# Mutating a nanobody against ribosome hibernation promoting factor

Target, ribosome hibernation promoting factor from a Nitrospirota bacterium: MNVIITGRHMELTENLKKYAEEKMKKFNKYSGNITEATVTLGVEKYRHKAEVLLKINGMQIQAESITGEMYSSIDDVVEKLEHPIR

Starting nanobody and first template, numbered sequentially: QVQLVETGGGLVQTGGSLRLSCKASGRTDSIYPMGWFRQAPGKERDFVAKIRWSSGSTTYADSVKGRFTISRDNASNMVYLLMNNLKPEDTAVYYCAAEAFILENGRVTTKFDYWGQGTQVTVSS

Predicted complex (target, then binder):
């Protein structure tokens, strides 16, 4: 699984990038058919948006979450995607 | 087919504490984050706190941070809200809620679709 992490209007810290990568790796435990995970993290004032696009055997599943804190947004979007993968 | 039932509300003095409980029953395998909302008279329903089932991480409204604690017992399908240092502005009907997941055209969205009937919390000055 290729993991691509992009920042929009924000600098990606090593800790944040590592956190997102580790969360994406856990999806492999639920499905071996995921070929790519694209994570887009963006901040506008108080809105921290995490968006994830998963490519699964030619299909795509995506979700986004916006909260007041980026780690919470990543946790939210991961939970949204775990449901259909399982 | 999910039922949420709140207990633990009541009248308490300013500075006091209460613990609300929410029991989930029915098809609980289809609900994920559970949380609490509150509605004061004449106001819209406001978010209070939620807890994620997979990670166990929590999110709080700014107005309750440091005073309220949400927790979950997955074995009993119970969610709790411990409310400390209560203030008159915390007076409201408190609702337990659960998010449902919707998959449409490859996009997953969520919405708090399941609600309890509410429990009254009154904080006297």
């Amino acid at each position: 699984m290729n993991v691509i992490i992009t920042g929009r209007h924000m600098e990606l810290t090593e800790n944040l990038k590592k956190y997102a990568e580790e969360k994406m790796k856990k999806f492999n435990k639920y499905s071996g058919n995921i070929t790519e995970a694209t994570v887009t993290l963006g901040v506008e004032k108080y809105r921290h948006k995490a968006e994830v696009l998963l490519k699964i055997n030619g299909m795509q599943i995506q979700a986004e979450s916006i909260t007041g804190e980026m780690y919470s947004s990543i946790d939210d979007v991961v939970e949204k995607l775990e449901h259909p993968i399982r | 087919q999910v039922q949420l039932v709140e207990t633990g509300g009541g009248l308490v003095q300013t500075g006091g504490s209460l613990r609300l409980s929410c029991k989930a029953s029915g098809r609980t395998d289809s609900i994920y984050p559970m949380g609490w909302f509150r509605q004061a008279p004449g106001k819209e329903r406001d978010f209070v706190a939620k807890i994620r089932w997979s990670s166990g991480s929590t999110t709080y409204a700014d107005s309750v941070k440091g005073r309220f604690t949400i927790s979950r017992d997955n074995a009993s399908n119970m969610v709790y809200l411990l409310m400390n240092n209560l203030k008159p502005e915390d007076t409201a009907v408190y609702y337990c809620a659960a998010e449902a997941f919707i998959l449409e055209n490859g996009r997953v969205t969520t919405k708090f679709d399941y609600w309890g009937q509410g429990t009254q919390v009154t904080v006297s000055s």

All structures and effects on binding described here come from computation, not experiment.

## The binder's CDR2 and CDR3

Problem 1. How would mutating the binder's serine 55 to threonine change the interaction with the target?

Solution. It is predicted to weaken it. Ser55 in CDR2 has no stable target contact, so contacts do not explain why the mutant cannot be placed reliably. The template stays.

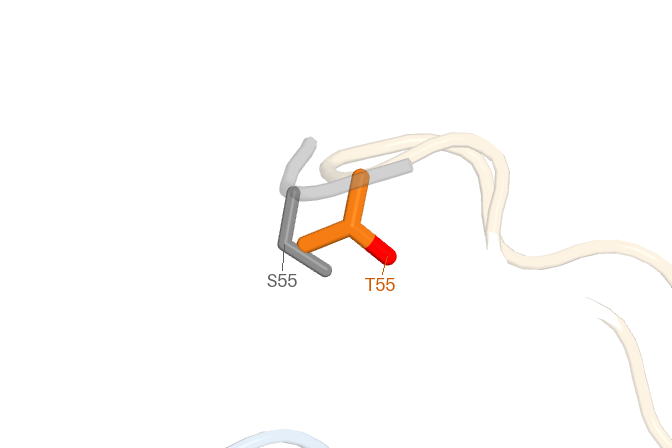
Serine 55 to threonine, old side chain gray and new orange, with no target residue (otherwise blue) near enough to draw. These views use one predicted model apiece and draw its polar contacts as dashes; a bond that most other predictions lack is treated as absent in the text.

Problem 2. Does mutating arginine 52 to lysine and phenylalanine 112 to tyrosine improve the binder's fit?

Solution. No, predicted binding worsens greatly. Arg52 lies against target Asp75 and forms a salt bridge with target Asp76, while Phe112 has no lasting contact. The mutant has no dependable pose, and neither mutation can be blamed alone.

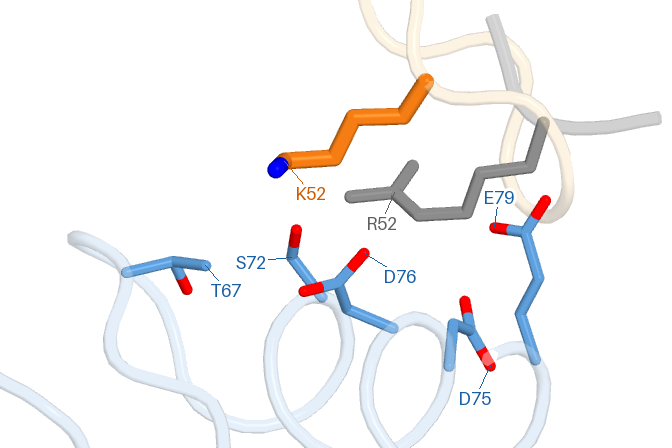
Arginine 52 to lysine, near target Asp75, Asp76 and Glu79.

Problem 3. Suppose arginine 107 to serine and valine 108 to tyrosine enter the binder. What happens?

Solution. Binding is expected to weaken sharply. Arg107 rests on target Gln62, while Val108 pairs backbones with that residue and nestles against target Lys80 and Pro84. No convincing pose remains, perhaps because tyrosine is too bulky for valine's place.

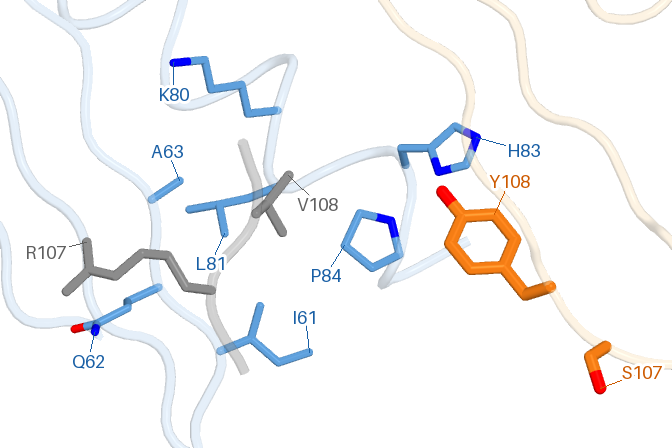
Arginine 107 to serine and valine 108 to tyrosine, overlaid on the template's pose near target Gln62, Lys80 and Pro84.

## CDR1 and the target's helix and strand

Problem 4. How does mutating proline 33 to arginine alter the way the binder recognises the target?

Solution. Predicted recognition improves, and this becomes the template. Pro33 touches target Glu79, whereas Arg33 has no steady partner. The pose shifts: Tyr32 gains packing and a hydrogen bond with target Asp76, and Arg52 gains a salt bridge with target Glu79.

In exchange, Lys50 loses its salt bridge to target Asp76, Arg52 its packing against target Asp75, and Trp53 its backbone hydrogen bond to target Glu79. The benefit may come from removing the rigid proline and letting the binder resettle.

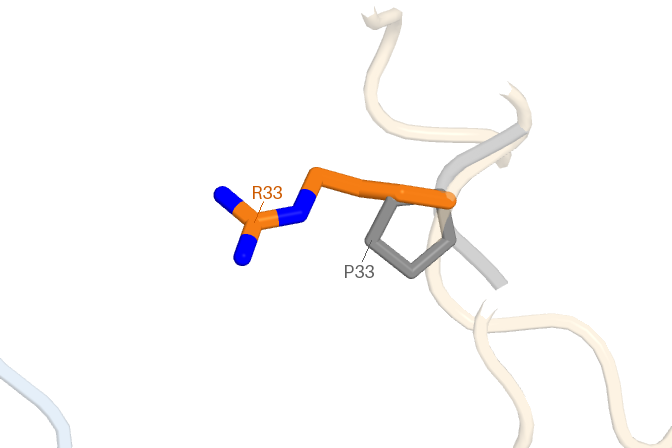
Proline 33 to arginine, with the old binder overlaid on the new pose and no target residue in range.

Problem 5. What is the expected outcome of mutating the binder's glycine 106 to leucine and arginine 107 to threonine?

Solution. Diminished binding is predicted. Leu106 keeps the backbone hydrogen bond to target Gln62 and reaches target Gln60. Thr107 still lies against target Gln62 and adds a hydrogen bond to it. These gains do not explain the loss, though the loop may need glycine's flexibility or arginine's length.

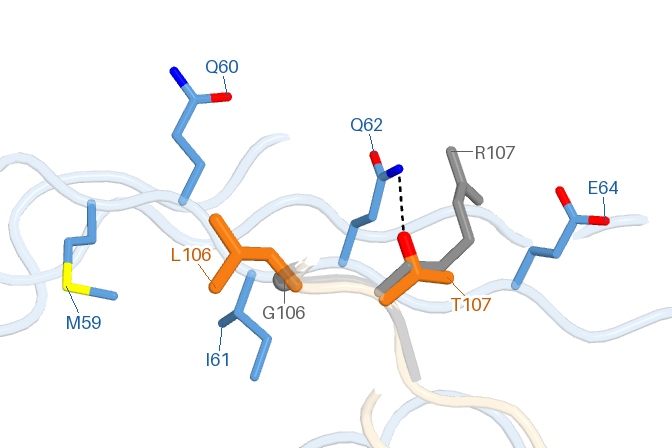
Glycine 106 to leucine and arginine 107 to threonine, beside target Gln60 and Gln62.

Problem 6. Do aspartate 29 to serine and arginine 52 to lysine make a better or a worse binder?

Solution. A better one, by prediction, and both mutations join the template. Binder position 29 grazes target His83 before and after. Lys52 keeps the salt bridges to target Asp76 and Glu79, without arginine's packing against the former. Lysine also appears in trial 2, so its effect may depend on the pose or the accompanying mutation.

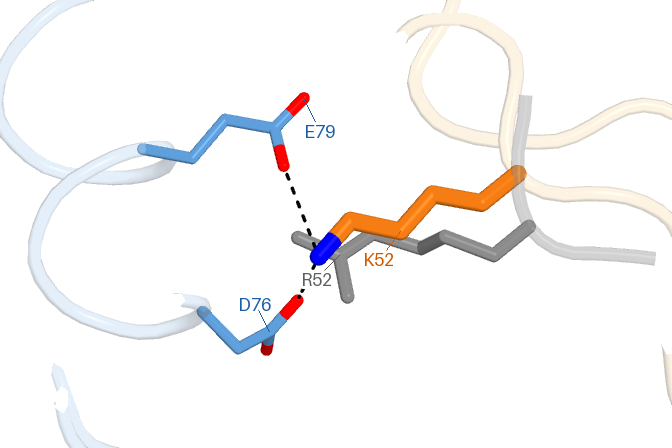
Arginine 52 to lysine, with target Asp76 and Glu79.

## Around the target's acidic patch

Problem 7. How would mutating the binder's tyrosine 32 to leucine change the interaction?

Solution. It is predicted to weaken it severely. Tyr32 hydrogen-bonds to target Asp76 and lies across target Asp76, Glu79 and Lys80. Leucine has neither the hydroxyl nor the flat ring, which may be why no reliable pose emerges.

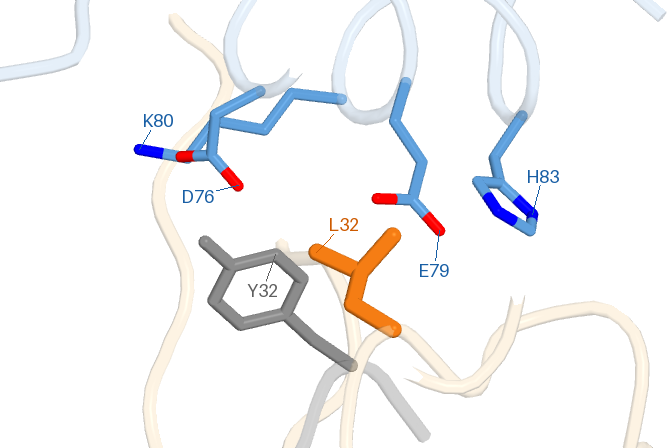
Tyrosine 32 to leucine, with target Asp76, Glu79, Lys80 and His83.

Problem 8. Do serine 30 to glycine and serine 54 to aspartate improve the binder's complementarity?

Solution. No, modelled binding is much worse. Binder position 30 still skims target His83, but Ser54's hydrogen bond to target Glu79 gives way to two neighbouring negative charges, which probably repel. Tyr32 also loses its hold on target Asp76, although Thr110 gains contact with target Lys80.

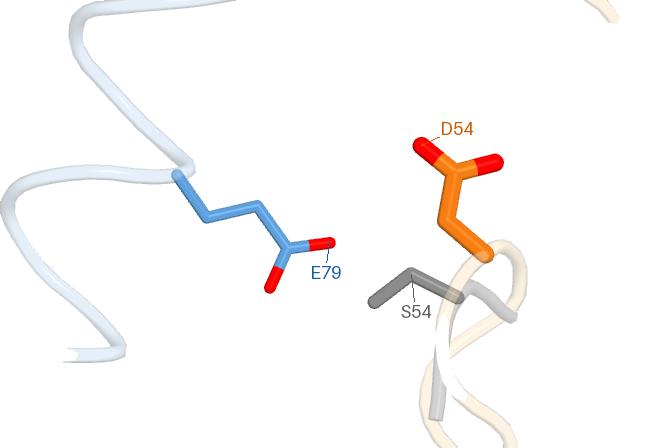
Serine 54 to aspartate, beside target Glu79.

Problem 9. Suppose arginine 33 to alanine and serine 54 to arginine enter the binder. What happens?

Solution. Binding is expected to improve, and both mutations are carried forward. Neither side chain at binder position 33 holds the target. Arg54 trades serine's hydrogen bond for packing against target Glu79 and forms a salt bridge with target Glu82. A long, positive side chain plausibly suits these acids, despite the like charge of target Arg86 nearby.

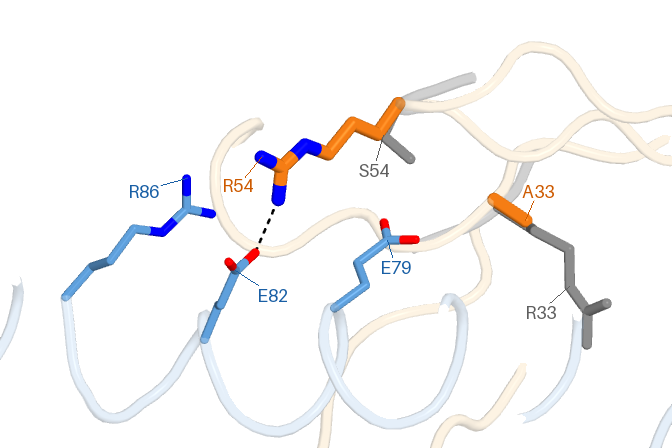
Arginine 33 to alanine and serine 54 to arginine, with target Glu79, Glu82 and Arg86.

## Along the target's helix

Problem 10. How does mutating the binder's leucine 103 to serine alter recognition?

Solution. Predicted recognition worsens greatly. Leu103 only brushes target Pro84, and Ser103 makes no lasting contact. So small a change in contacts does not explain so large a loss.

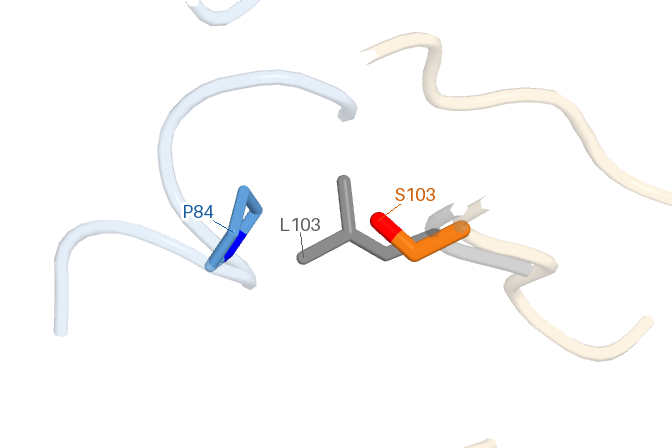
Leucine 103 to serine, near target Pro84.

Problem 11. What is the expected outcome of mutating the binder's serine 30 to asparagine and phenylalanine 101 to leucine?

Solution. Much weaker binding is predicted. Phe101 spans target Glu79, Lys80 and His83, while Leu101 reaches only the last two. Asn30 loses serine's faint touch on target His83, though Ser29 gains a backbone hydrogen bond there. Tyr32, Arg54 and Val108 lose packing against target Asp76, Glu79 and Pro84 respectively, suggesting that the whole interface loosens.

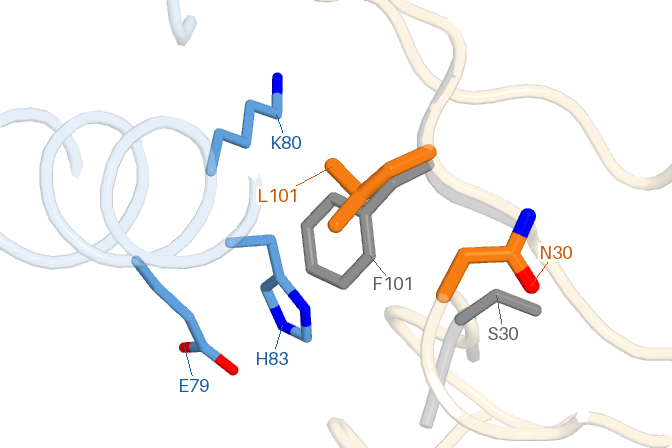
Serine 30 to asparagine and phenylalanine 101 to leucine, with target Glu79, Lys80 and His83.

Problem 12. Do arginine 54 to glutamate and threonine 110 to tryptophan make a better or a worse binder?

Solution. A far worse one, by prediction, with no trustworthy pose. Glutamate probably turns Arg54's attraction to target Glu82 into repulsion, and tryptophan may crowd target Lys80, which Thr110 merely grazes. The trial cannot separate these effects.

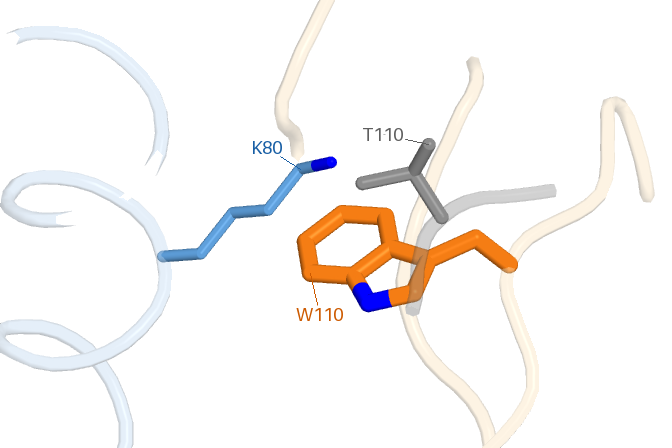
Threonine 110 to tryptophan, overlaid on the template's pose beside target Lys80.

Problem 13. How would mutating the binder's leucine 103 to tyrosine and valine 108 to glutamate change the interaction?

Solution. It is predicted to weaken it greatly, and the binder sits differently. Tyr103 leaves target Pro84 for a patch including target Met10, Leu16, Met70 and Tyr71. Glu108 hydrogen-bonds to target Thr13, Asn15 and Tyr71, giving up valine's contacts with target Gln62, Lys80 and Pro84. A charge may be poorly tolerated where valine packs, and the new contacts do not compensate.

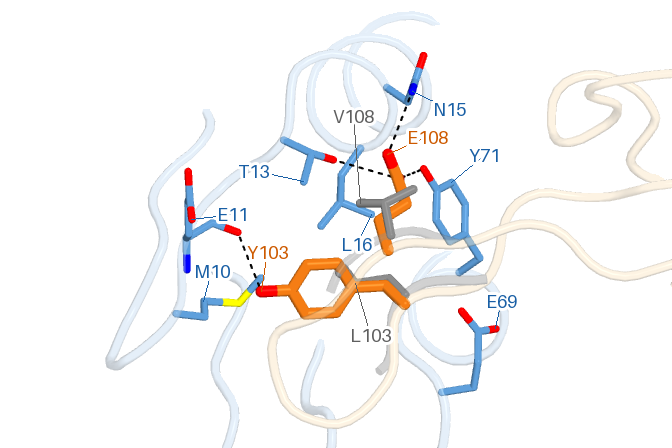
Leucine 103 to tyrosine and valine 108 to glutamate, with the old binder overlaid on the new pose near target Met10, Thr13, Asn15 and Tyr71.

Problem 14. Does mutating arginine 54 to lysine improve the binder's complementarity?

Solution. No, predicted binding is about the same, and the template keeps arginine. Lys54 preserves the packing against target Glu79 and the salt bridge with target Glu82, while avoiding target Arg86. Either long, positive side chain seems to serve.

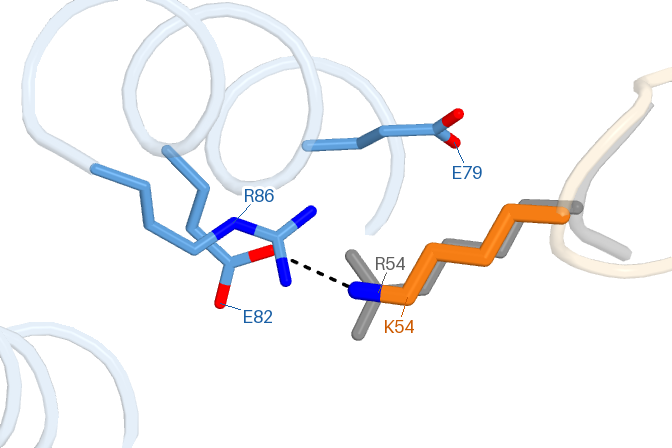
Arginine 54 to lysine, with target Glu79, Glu82 and Arg86.

Problem 15. Suppose the binder's phenylalanine 101 is mutated to arginine. What happens?

Solution. Binding is expected to fall steeply, and the pose becomes uncertain. Arginine removes the ring that covers target Glu79, Lys80 and His83, and its charge may repel that lysine.

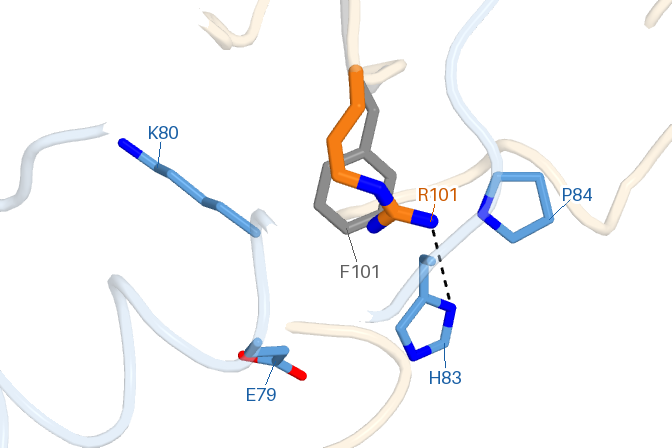
Phenylalanine 101 to arginine, with target Glu79, Lys80, His83 and Pro84.

## The edges of the interface

Problem 16. How do leucine 103 to threonine and threonine 110 to glutamate alter the binder's recognition of the target?

Solution. Predicted recognition becomes much worse, without a reliable pose. Leu103 and Thr110 only lightly touch target Pro84 and Lys80 respectively, so contacts explain little. Trial 10 suggests that losing the leucine could be enough.

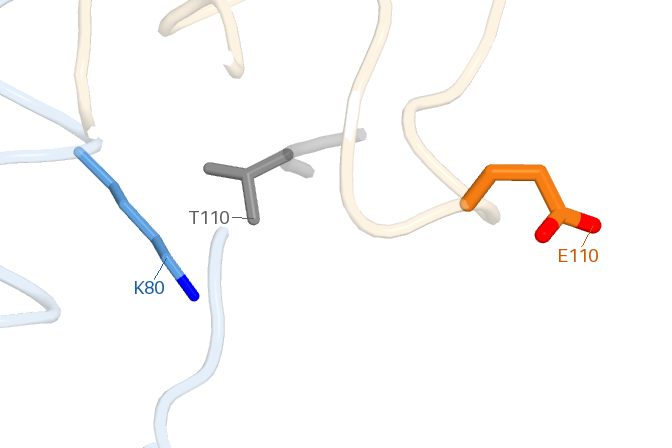
Threonine 110 to glutamate, overlaid on the template's pose beside target Lys80.

Problem 17. What is the expected outcome of mutating the binder's serine 29 to asparagine?

Solution. Predicted binding hardly changes, and the template stays. Both side chains just skim target His83, suggesting a tolerant position, although Phe101 loses its packing against target Glu79.

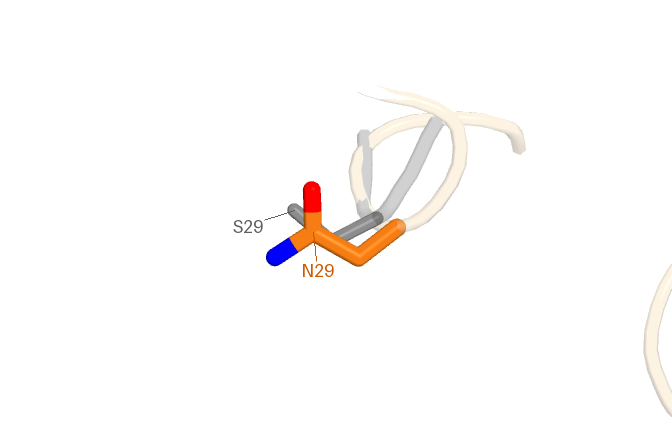
Serine 29 to asparagine, with no target residue near enough to draw.

Problem 18. Does mutating arginine 107 to glycine make a better or a worse binder?

Solution. A far worse one is predicted, and it cannot be placed with confidence. Glycine removes the side chain that rests on target Gln62, and its flexibility may unsettle the backbone hydrogen bonds on either side.

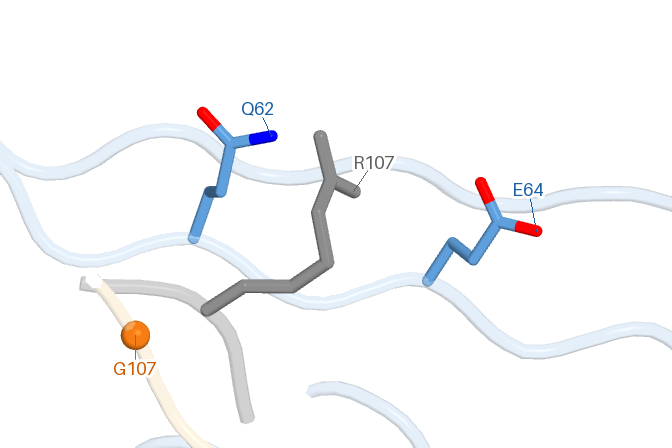
Arginine 107 to glycine, overlaid on the template's pose near target Gln62 and Glu64.

## The whole interface

The best design is the template from trial 9, predicted to bind far better than the start. Its net mutations are aspartate 29 to serine, proline 33 to alanine, arginine 52 to lysine and serine 54 to arginine.

Final sequence: QVQLVETGGGLVQTGGSLRLSCKASGRTSSIYAMGWFRQAPGKERDFVAKIKWRSGSTTYADSVKGRFTISRDNASNMVYLLMNNLKPEDTAVYYCAAEAFILENGRVTTKFDYWGQGTQVTVSS

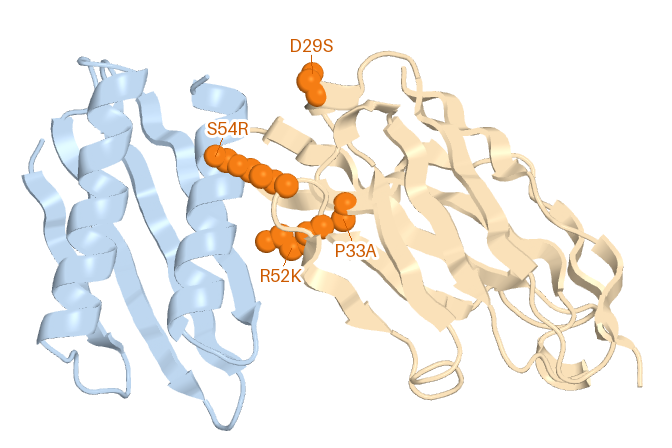
The final complex, target pale blue and binder pale orange, with side chains that differ from the start as orange spheres.

The predictions favor positive side chains facing the helix's acids: Lys52 for target Asp76, and arginine or lysine at binder position 54 for target Glu79 and Glu82. They also favor two aromatic rings along that helix, with Tyr32 hydrogen-bonding to target Asp76 and Phe101 covering target Glu79, Lys80 and His83.

In CDR3, they favor keeping Gly106 and the compact, hydrophobic Val108 for backbone pairing with target Gln62, along with the long Arg107 between them. Leu103 is worth keeping despite its slight contact. The predictions argue against proline at binder position 33 and against losing either ring. Acidic residues at binder positions 54, 108 and 110, and bulky rings at the last two, also look unfavorable, though that evidence comes only from paired mutations.